The target is an SMI1/KNR4 family protein from Catenulisporales.

Target sequence: MDEFDDLVSRVRSWATATAEERGANLPEPATAEQIAAAESILGYALHPLLKRLFQEVANGGYGPEHWRLMPLERLTLCPHVDAPPDQPRAWPDQVLAVMDVGCAMLAAVDCADGRGGQVLLMDPNAFDSGQPEAWYLEAATLPQWLEGWLDGSSWLCEQDDPEDIAWPTPWDDAAARLGQKIQPNGSH

Starting binder: SRAERDRADVEAIRAKLADPDGRVTRKDAKLLLRIVAIARDAGDEALIALAEQTHVEVRKELARQQ

Modelled complex:
């Protein structure tokens, strides 16, 4: 009855098939204890669908083409989480890096965005993460992000794209979100 | 080979950066991301370094071109 049941099942099947094609094994799914430990370090809950991906598919290790969701233990070691208290990384609150895109770029899930879960791309190569211009909207929702993996429409996938649409669009809320502190157990 | 083609693609992008009339695109930046990912799988450290440096230059030039 969960609204994500069909999608999680399809992602699990897809991830299994993809790992087989690559001659690899998926990591074991994360335990509830591993997730609780990660959320304790983060100070907020994972987006509900993201949590299900870790618990029901695998502890990372799958994704479109050459890119893979990071395992939980890597999420909590990213600089925006593991910065010294006196040198925090400028970063939108409750936005969690989950995929290393390369060239220092990260895909991130907005864990504060209730059931939608927008997915962002942070590109530090012309601007740093504290500047709104570094941030792009990769997918309007987590389900849409995952559907793009399954059907090959993700911007990361090889496509015959026009040059002007090969990159995600700017994240319009970046400036507002960079200045915002979000209460972990609030309205989400 | 794949590495030879990828290296040629990186060099073509670098030629555009060096050309006063050359223009780089977001598709160039995306191609470089793919080249880095493939080179990481292959353990080709020289290609990784070249493609990553080229990507930084492309991203900065894209910002300037706007």
């Amino acid at each position: 009855m969960d609204e994500f049941d069909d999608l999680v099942s399809r992602v699990r099947s897809w991830a299994t098939a993809t790992a087989e094609e690559r001659g690899a094994n998926l990591p074991e799914p994360a335990t509830a204890e591993q997730i609780a430990a990660a959320e304790s370090i983060l100070g907020y809950a994972l987006h509900p669908l993201l949590k299900r991906l870790f618990q029901e598919v695998a502890n990372g290790g799958y994704g479109p083409e050459h890119w893979r969701l990071m395992p939980l233990e890597r999420l909590t070691l990213c600089p925006h989480v593991d910065a010294p208290p006196d040198q925090p990384r400028a970063w939108p609150d409750q936005v969690l890096a989950v995929m290393d895109v390369g060239c220092a770029m990260l895909a991130a899930v907005d864990c504060a965005d209730g059931r939608g879960g927008q997915v962002l791309l942070m590109d530090p190569n012309a601007f740093d993460s504290g500047q709104p211009e570094a941030w792009y909207l990769e997918a309007a929702t987590l389900p849409q992000w995952l559907e793009g993996w399954l059907d090959g429409s993700s911007w990361l996938c090889e496509q015959d794209d026009p040059e002007d649409i090969a990159w995600p669009t700017p994240w319009d809320d970046a400036a507002a979100r960079l200045g915002q502190k979000i209460q972990p157990n609030g309205s989400h | 080979s794949r590495a030879e083609r990828d290296r040629a693609d990186v060099e073509a992008i670098r030629a555009k950066l060096a050309d006063p009339d050359g223009r780089v695109t977001r598709k160039d930046a995306k191609l470089l991301l793919r080249i880095v990912a493939i080179a990481r799988d292959a353990g080709d450290e020289a290609l990784i370094a070249l493609a990553e440096q080229t990507h930084v230059e492309v991203r900065k030039e894209l910002a300037r071109q706007q």

All structures and outcomes here were computed, so each comparison rests on prediction and not on an assay.

## Step 1: K30, L33 and R34

Predicted affinity for the target after K30->V + L33->S + R34->H: much reduced relative to the parent, the best design so far. On the binder's second helix, L33 had nestled among target V101, C103, M105, W155 and W167, whereas serine only hydrogen-bonded to the V101 backbone. Valine and histidine found contacts around target W155 but gave up the salt bridges from K30 to target D161 and from R34 to target E65. Stripping a leucine from so hydrophobic a patch was probably costly, though the edits could not be separated.

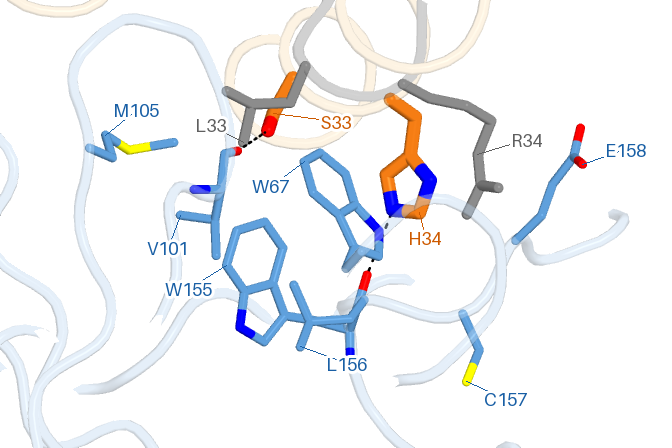
L33->S and R34->H near target V101, M105, W155 and L156, with old side chains in gray, new ones in orange and target residues in blue. These views use one predicted model apiece and draw its polar contacts as dashes; the text follows the consensus of the predictions, so the two can differ.

## Step 2: L33

The L33->Y variant's predicted affinity was far lower than the parent's. The model could no longer place the binder reliably, leaving no new contacts to read. I suspect the hollow lined by target V101, M105 and W155 suited a compact aliphatic group and could not take a rigid ring with a polar tip.

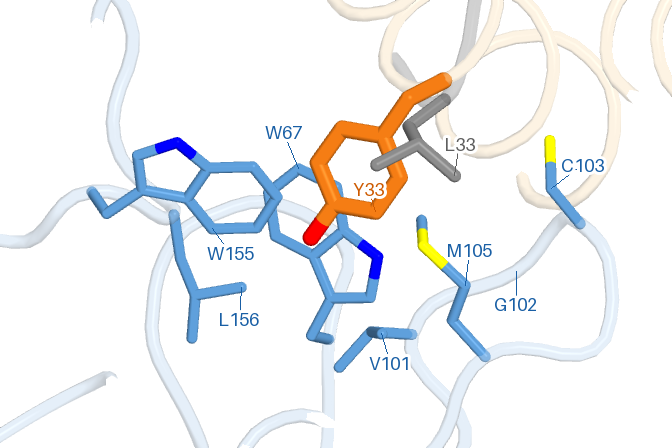
L33->Y beside target V101, C103, M105 and W155.

## Step 3: D9

Set against the parent, the D9->S variant was essentially indistinguishable in modelled binding. Neither side chain at this first-helix position made lasting contact with the target, so removing the charge had little to disturb. The edit was not kept.

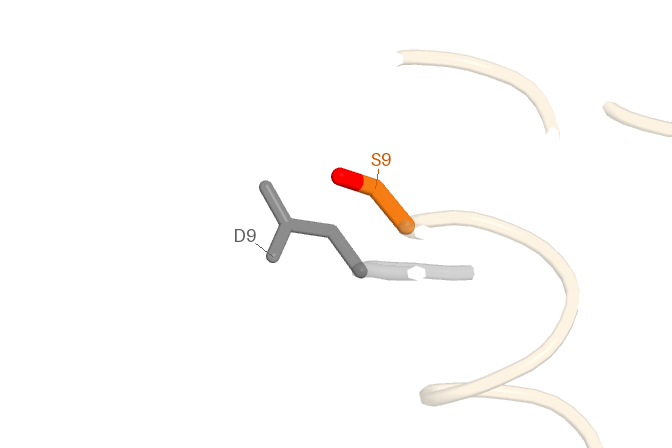
D9->S, with no target residue near enough to draw.

## Step 4: K30, R34 and V36

With K30->Y + R34->V + V36->L, engagement was predicted to be severely impaired. No trustworthy complex emerged. The edits removed two basic side chains that had paired with target D161 and E65, and enlarged the residue lying against target C103. Lost charge pairing and crowding were both plausible causes.

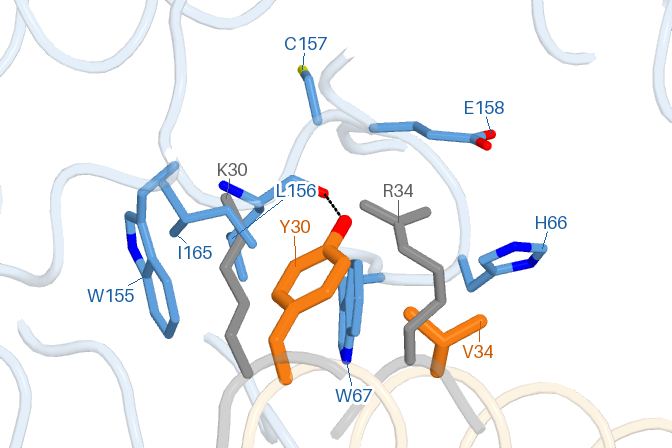
K30->Y and R34->V near target W67, W155, L156 and E158.

## Step 5: K30, E52 and R59

Computed affinity after K30->E + E52->T + R59->H: sharply reduced. The binding geometry became uncertain. Glutamate put a negative charge where K30 had paired with target D161. On the third helix, E52 had touched target C103, while R59 had formed a salt bridge with target D123, hydrogen-bonded to Y136 and lain against N125 and W167. Histidine, shorter and mostly neutral, seemed unlikely to do all that.

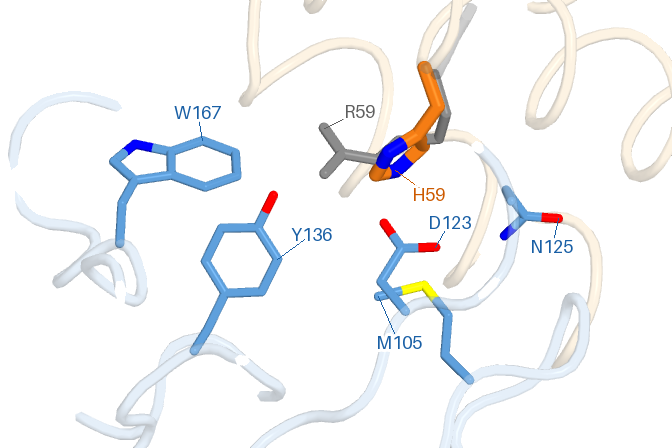
R59->H among target D123, N125, Y136 and W167.

## Step 6: R34, I38 and E52

The R34->V + I38->Y + E52->D variant had a far lower predicted affinity than the parent. Its position on the target was unresolved. Valine could not offer R34's salt bridge to target E65 and probably lacked its reach to W67 and E158. The other edits put a bulkier group by target H66 and a shorter one by target C103, so no single culprit stood out.

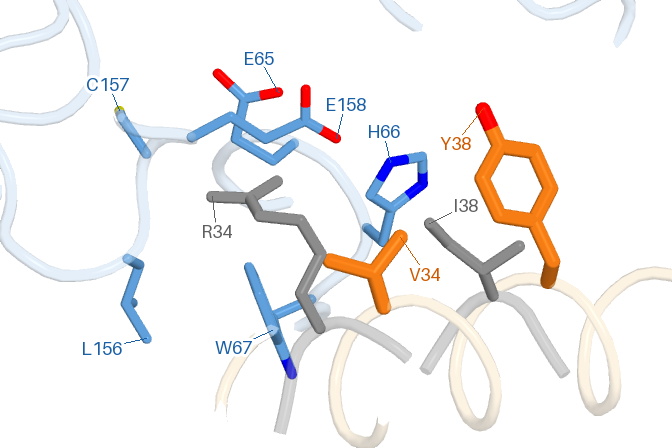
R34->V and I38->Y near target E65, H66, W67 and E158.

## Step 7: K30 and I38

Compared with the parent, K30->R + I38->R was inferior in modelled binding. R30 kept the hydrogen bond to the target W155 backbone and added one to the C157 backbone, but lost the salt bridge to D161. R38 only grazed target H66, against which isoleucine had packed. Binder R34 gained a salt bridge to target E158, which apparently did not make up the difference.

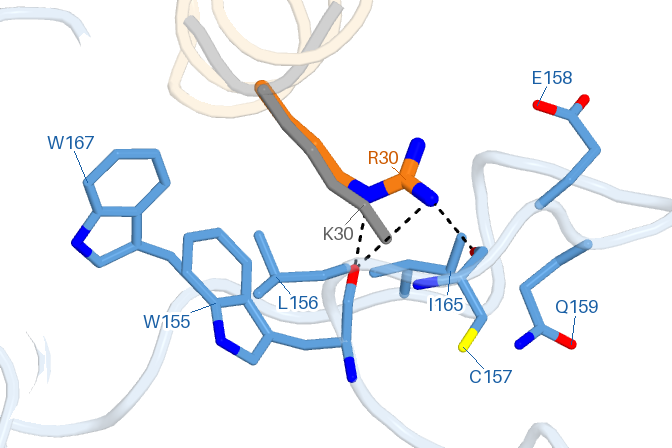
K30->R beside target W155, C157 and I165.

## Step 8: L33, R34 and R59

Once the binder took on L33->E + R34->I + R59->M, its expected engagement was badly impaired. The model found no convincing arrangement. A carboxylate had replaced the leucine in the hydrophobic patch, and the arginines paired with target E65 and D123 had become nonpolar. Each swap looked chemically mismatched to its surroundings.

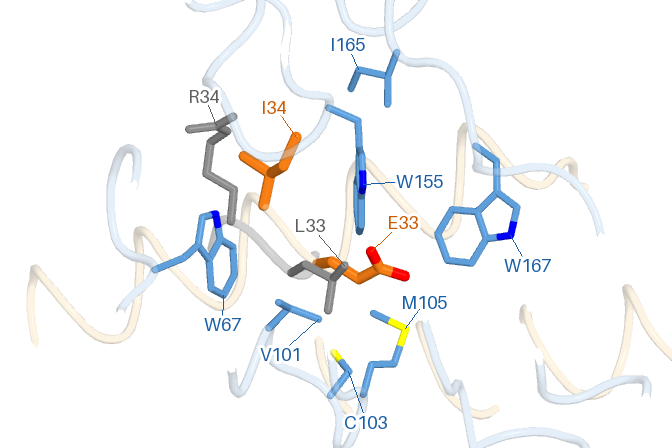
L33->E and R34->I near target W67, V101, M105 and W155.

## Step 9: A29

Predicted affinity after A29->T: reduced. Both residues packed against target W167, so the contacts did not explain the drop. A beta-branched, partly polar side chain may have fitted the indole less well, or been less comfortable in the second helix.

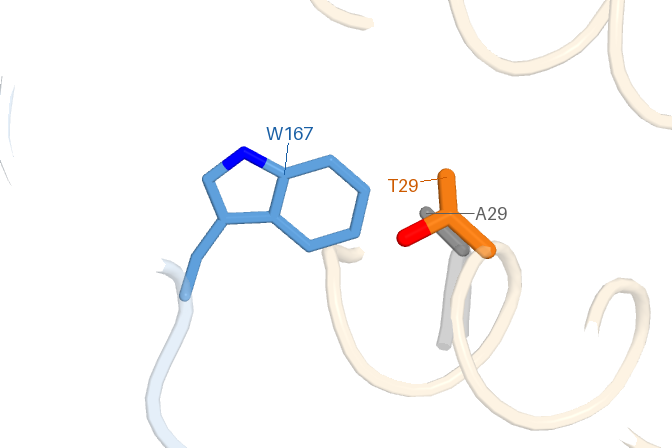
A29->T against target W167.

## Step 10: T25 and K60

The T25->N + K60->Q variant's predicted affinity was higher than the parent's. In the loop before the second helix, T25 had touched target E163, while N25 had no persistent partner. At position 60, on the third helix, both residues merely brushed target N125 and A126. Nothing in these contacts accounted for the gain. Both edits were carried forward.

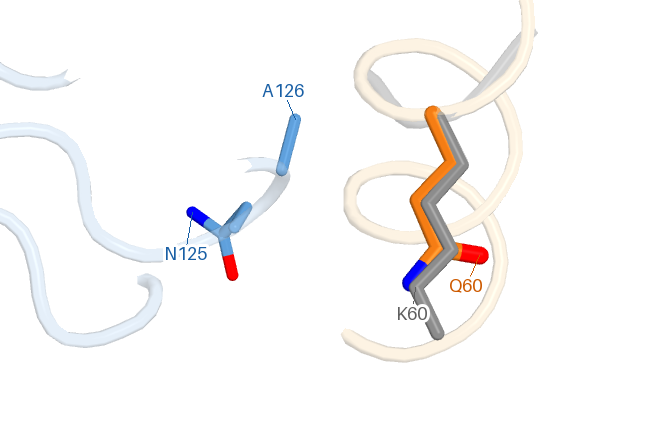
K60->Q near target N125 and A126.

## Step 11: D9, R26 and R40

Set against the new parent, D9->S + R26->N + R40->E was superior in computed binding. At the start of the second helix, R26 had hydrogen-bonded to the target D164 backbone and touched W167. N26 kept W167, bonded to D164 through its own backbone, and added packing on I165 and a hydrogen bond to that residue's backbone. Binder N25 and K27 also gained hydrogen bonds, to target E163 and D164 respectively.

Meanwhile, the salt bridges from binder positions 40 and 30 to target D100 and D161 disappeared, and L33 lost touch with target V101 and W155. S9 remained clear of the target. A closer fit to the target's E163–I165 loop may have outweighed the losses, though R40->E could also have contributed. All three edits were kept.

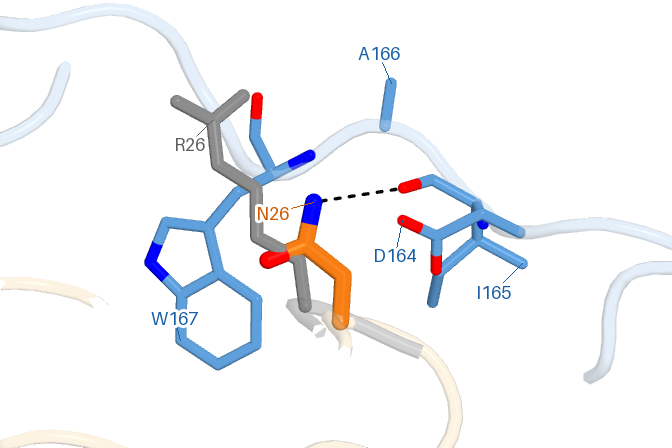
R26->N beside target D164, I165 and W167.

## Step 12: N26

With N26->E, engagement was predicted to be impaired. Glutamate retained only the packing on target W167, and binder N25 and K27 lost hydrogen bonds to the same target loop. New contacts from binder L33 to target W155 and binder D41 to target H66 did not compensate. This suggested that a short, neutral amide suited the acidic loop better than a longer carboxylate.

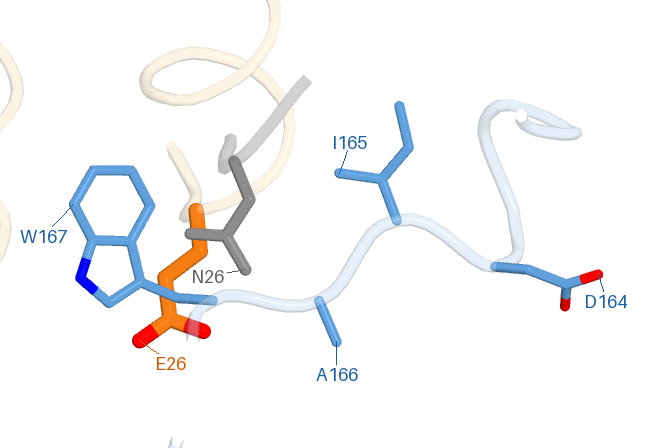
N26->E beside target D164, I165 and W167.

## Step 13: K30, L33 and E52

Modelled affinity after K30->E + L33->K + E52->P: greatly reduced. No dependable binding mode was found. Glutamate could not donate the hydrogen bonds K30 had made to the target W155 and C157 backbones, and lysine brought a charge to target C103 and M105. Proline may also have distorted the third helix where E52 had met target C103.

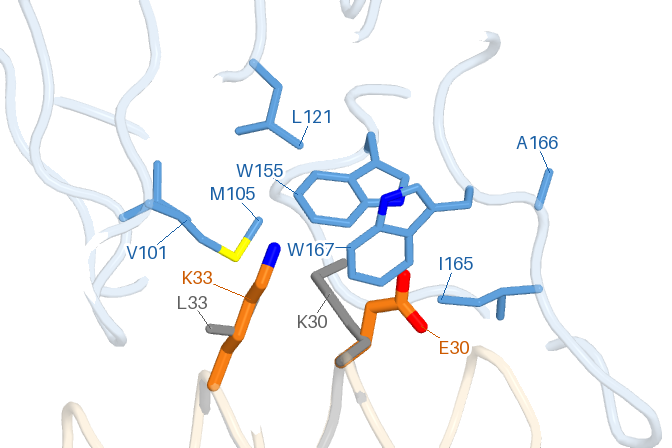
K30->E and L33->K near target V101, M105, W155 and I165, with the variant laid onto the parent's pose.

## Step 14: N25, V56 and Q60

The N25->T + V56->F + Q60->A variant's expected affinity was far below the parent's. Threonine still touched target D164 but lost the hydrogen bond to the E163 backbone. On the third helix, F56 scarcely met target N125, where valine had packed, and A60 lost target A126. The interface thus loosened at two separate sites, and either might have mattered more.

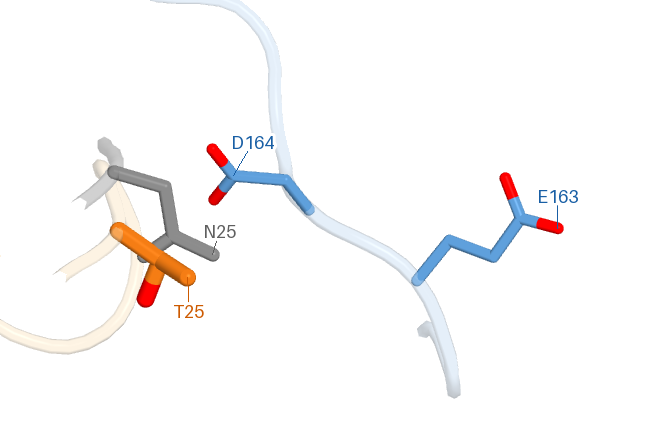
N25->T near target E163 and D164.

## Step 15: H55

Compared with the parent, H55->F was superior in predicted binding. Histidine, on the third helix, had by now packed only on target C103, whereas phenylalanine also reached M105, N125 and W167. The larger, nonpolar ring probably filled this mostly hydrophobic surface better. The gain came despite binder N25 losing its hydrogen bond to target E163 and binder E52 losing target C103. The edit was carried forward.

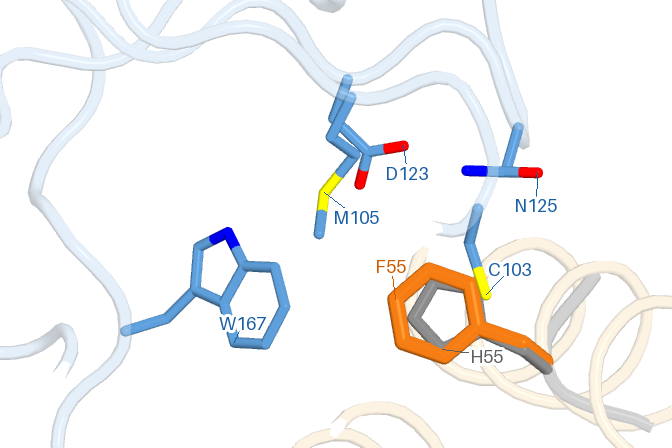
H55->F among target C103, M105, N125 and W167.

## Step 16: R59

When the binder took on R59->L, its computed engagement was heavily impaired. The complex could no longer be modelled with confidence. Leucine could supply neither the salt bridge to target D123 nor the hydrogen bond to target Y136. As a lone edit, this was the clearest sign that the site needed arginine's reach and charged tip.

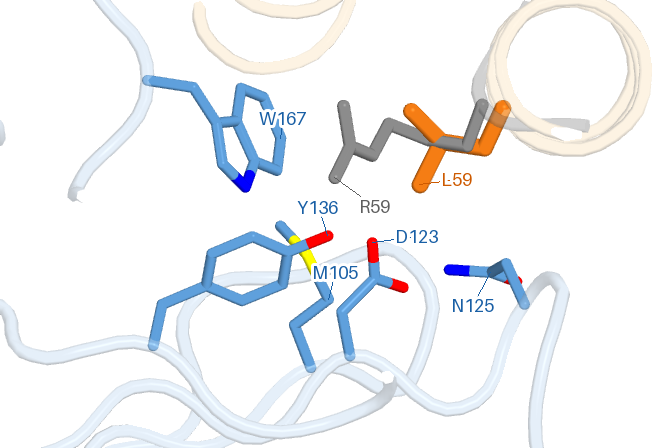
R59->L among target D123, N125, Y136 and W167.

## Step 17: R34, F55 and R59

Predicted affinity after R34->F + F55->L + R59->I: much reduced. F34 added target L156 and C157 to the existing E158 contact, but L55 touched only target C103. I59 rested on target D123 and N125, without the salt bridge or the contacts to Y136 and W167. Binder N26 and K30 also lost backbone partners at target I165 and C157. The third-helix edits seemed the likeliest cause, given the two preceding steps.

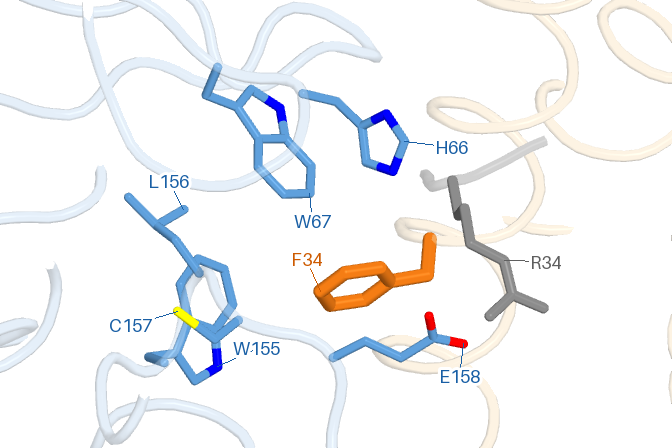
R34->F near target W67, L156, C157 and E158.

## What the target wants

The best design came from step 15 and carried D9->S + T25->N + R26->N + R40->E + H55->F + K60->Q. It was predicted to bind far better than the start, with a confidently modelled interface.

Final binder: SRAERDRASVEAIRAKLADPDGRVNNKDAKLLLRIVAIAEDAGDEALIALAEQTFVEVRQELARQQ

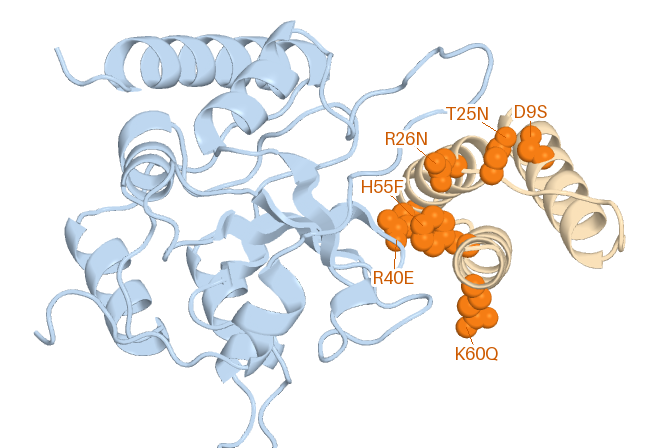
The final complex, with the target in pale blue, the binder in pale orange and side chains that differ from the start as orange spheres.

The predictions favored nonpolar cover for target C103, M105 and W167, supplied by leucine at binder position 33, phenylalanine at 55 and alanine at 29. Beside that patch, they favored arginine at 59 to meet target D123 and Y136, and asparagine at 26 to hydrogen-bond with the target loop around D164 and I165. Single edits supported each of these choices.

The evidence for binder N25, K30, R34, V56 and Q60 was softer, since they only changed alongside other residues. K30 is nevertheless worth retaining for its hydrogen bonds to the target backbone, as is R34 beside target E158. The salt bridges to target D100 and D161 appeared dispensable. On these predictions, a binder should avoid tyrosine and probably polar or charged residues at 33, threonine at 29, a carboxylate at 26 and probably at 30, and a nonpolar substitute for R59.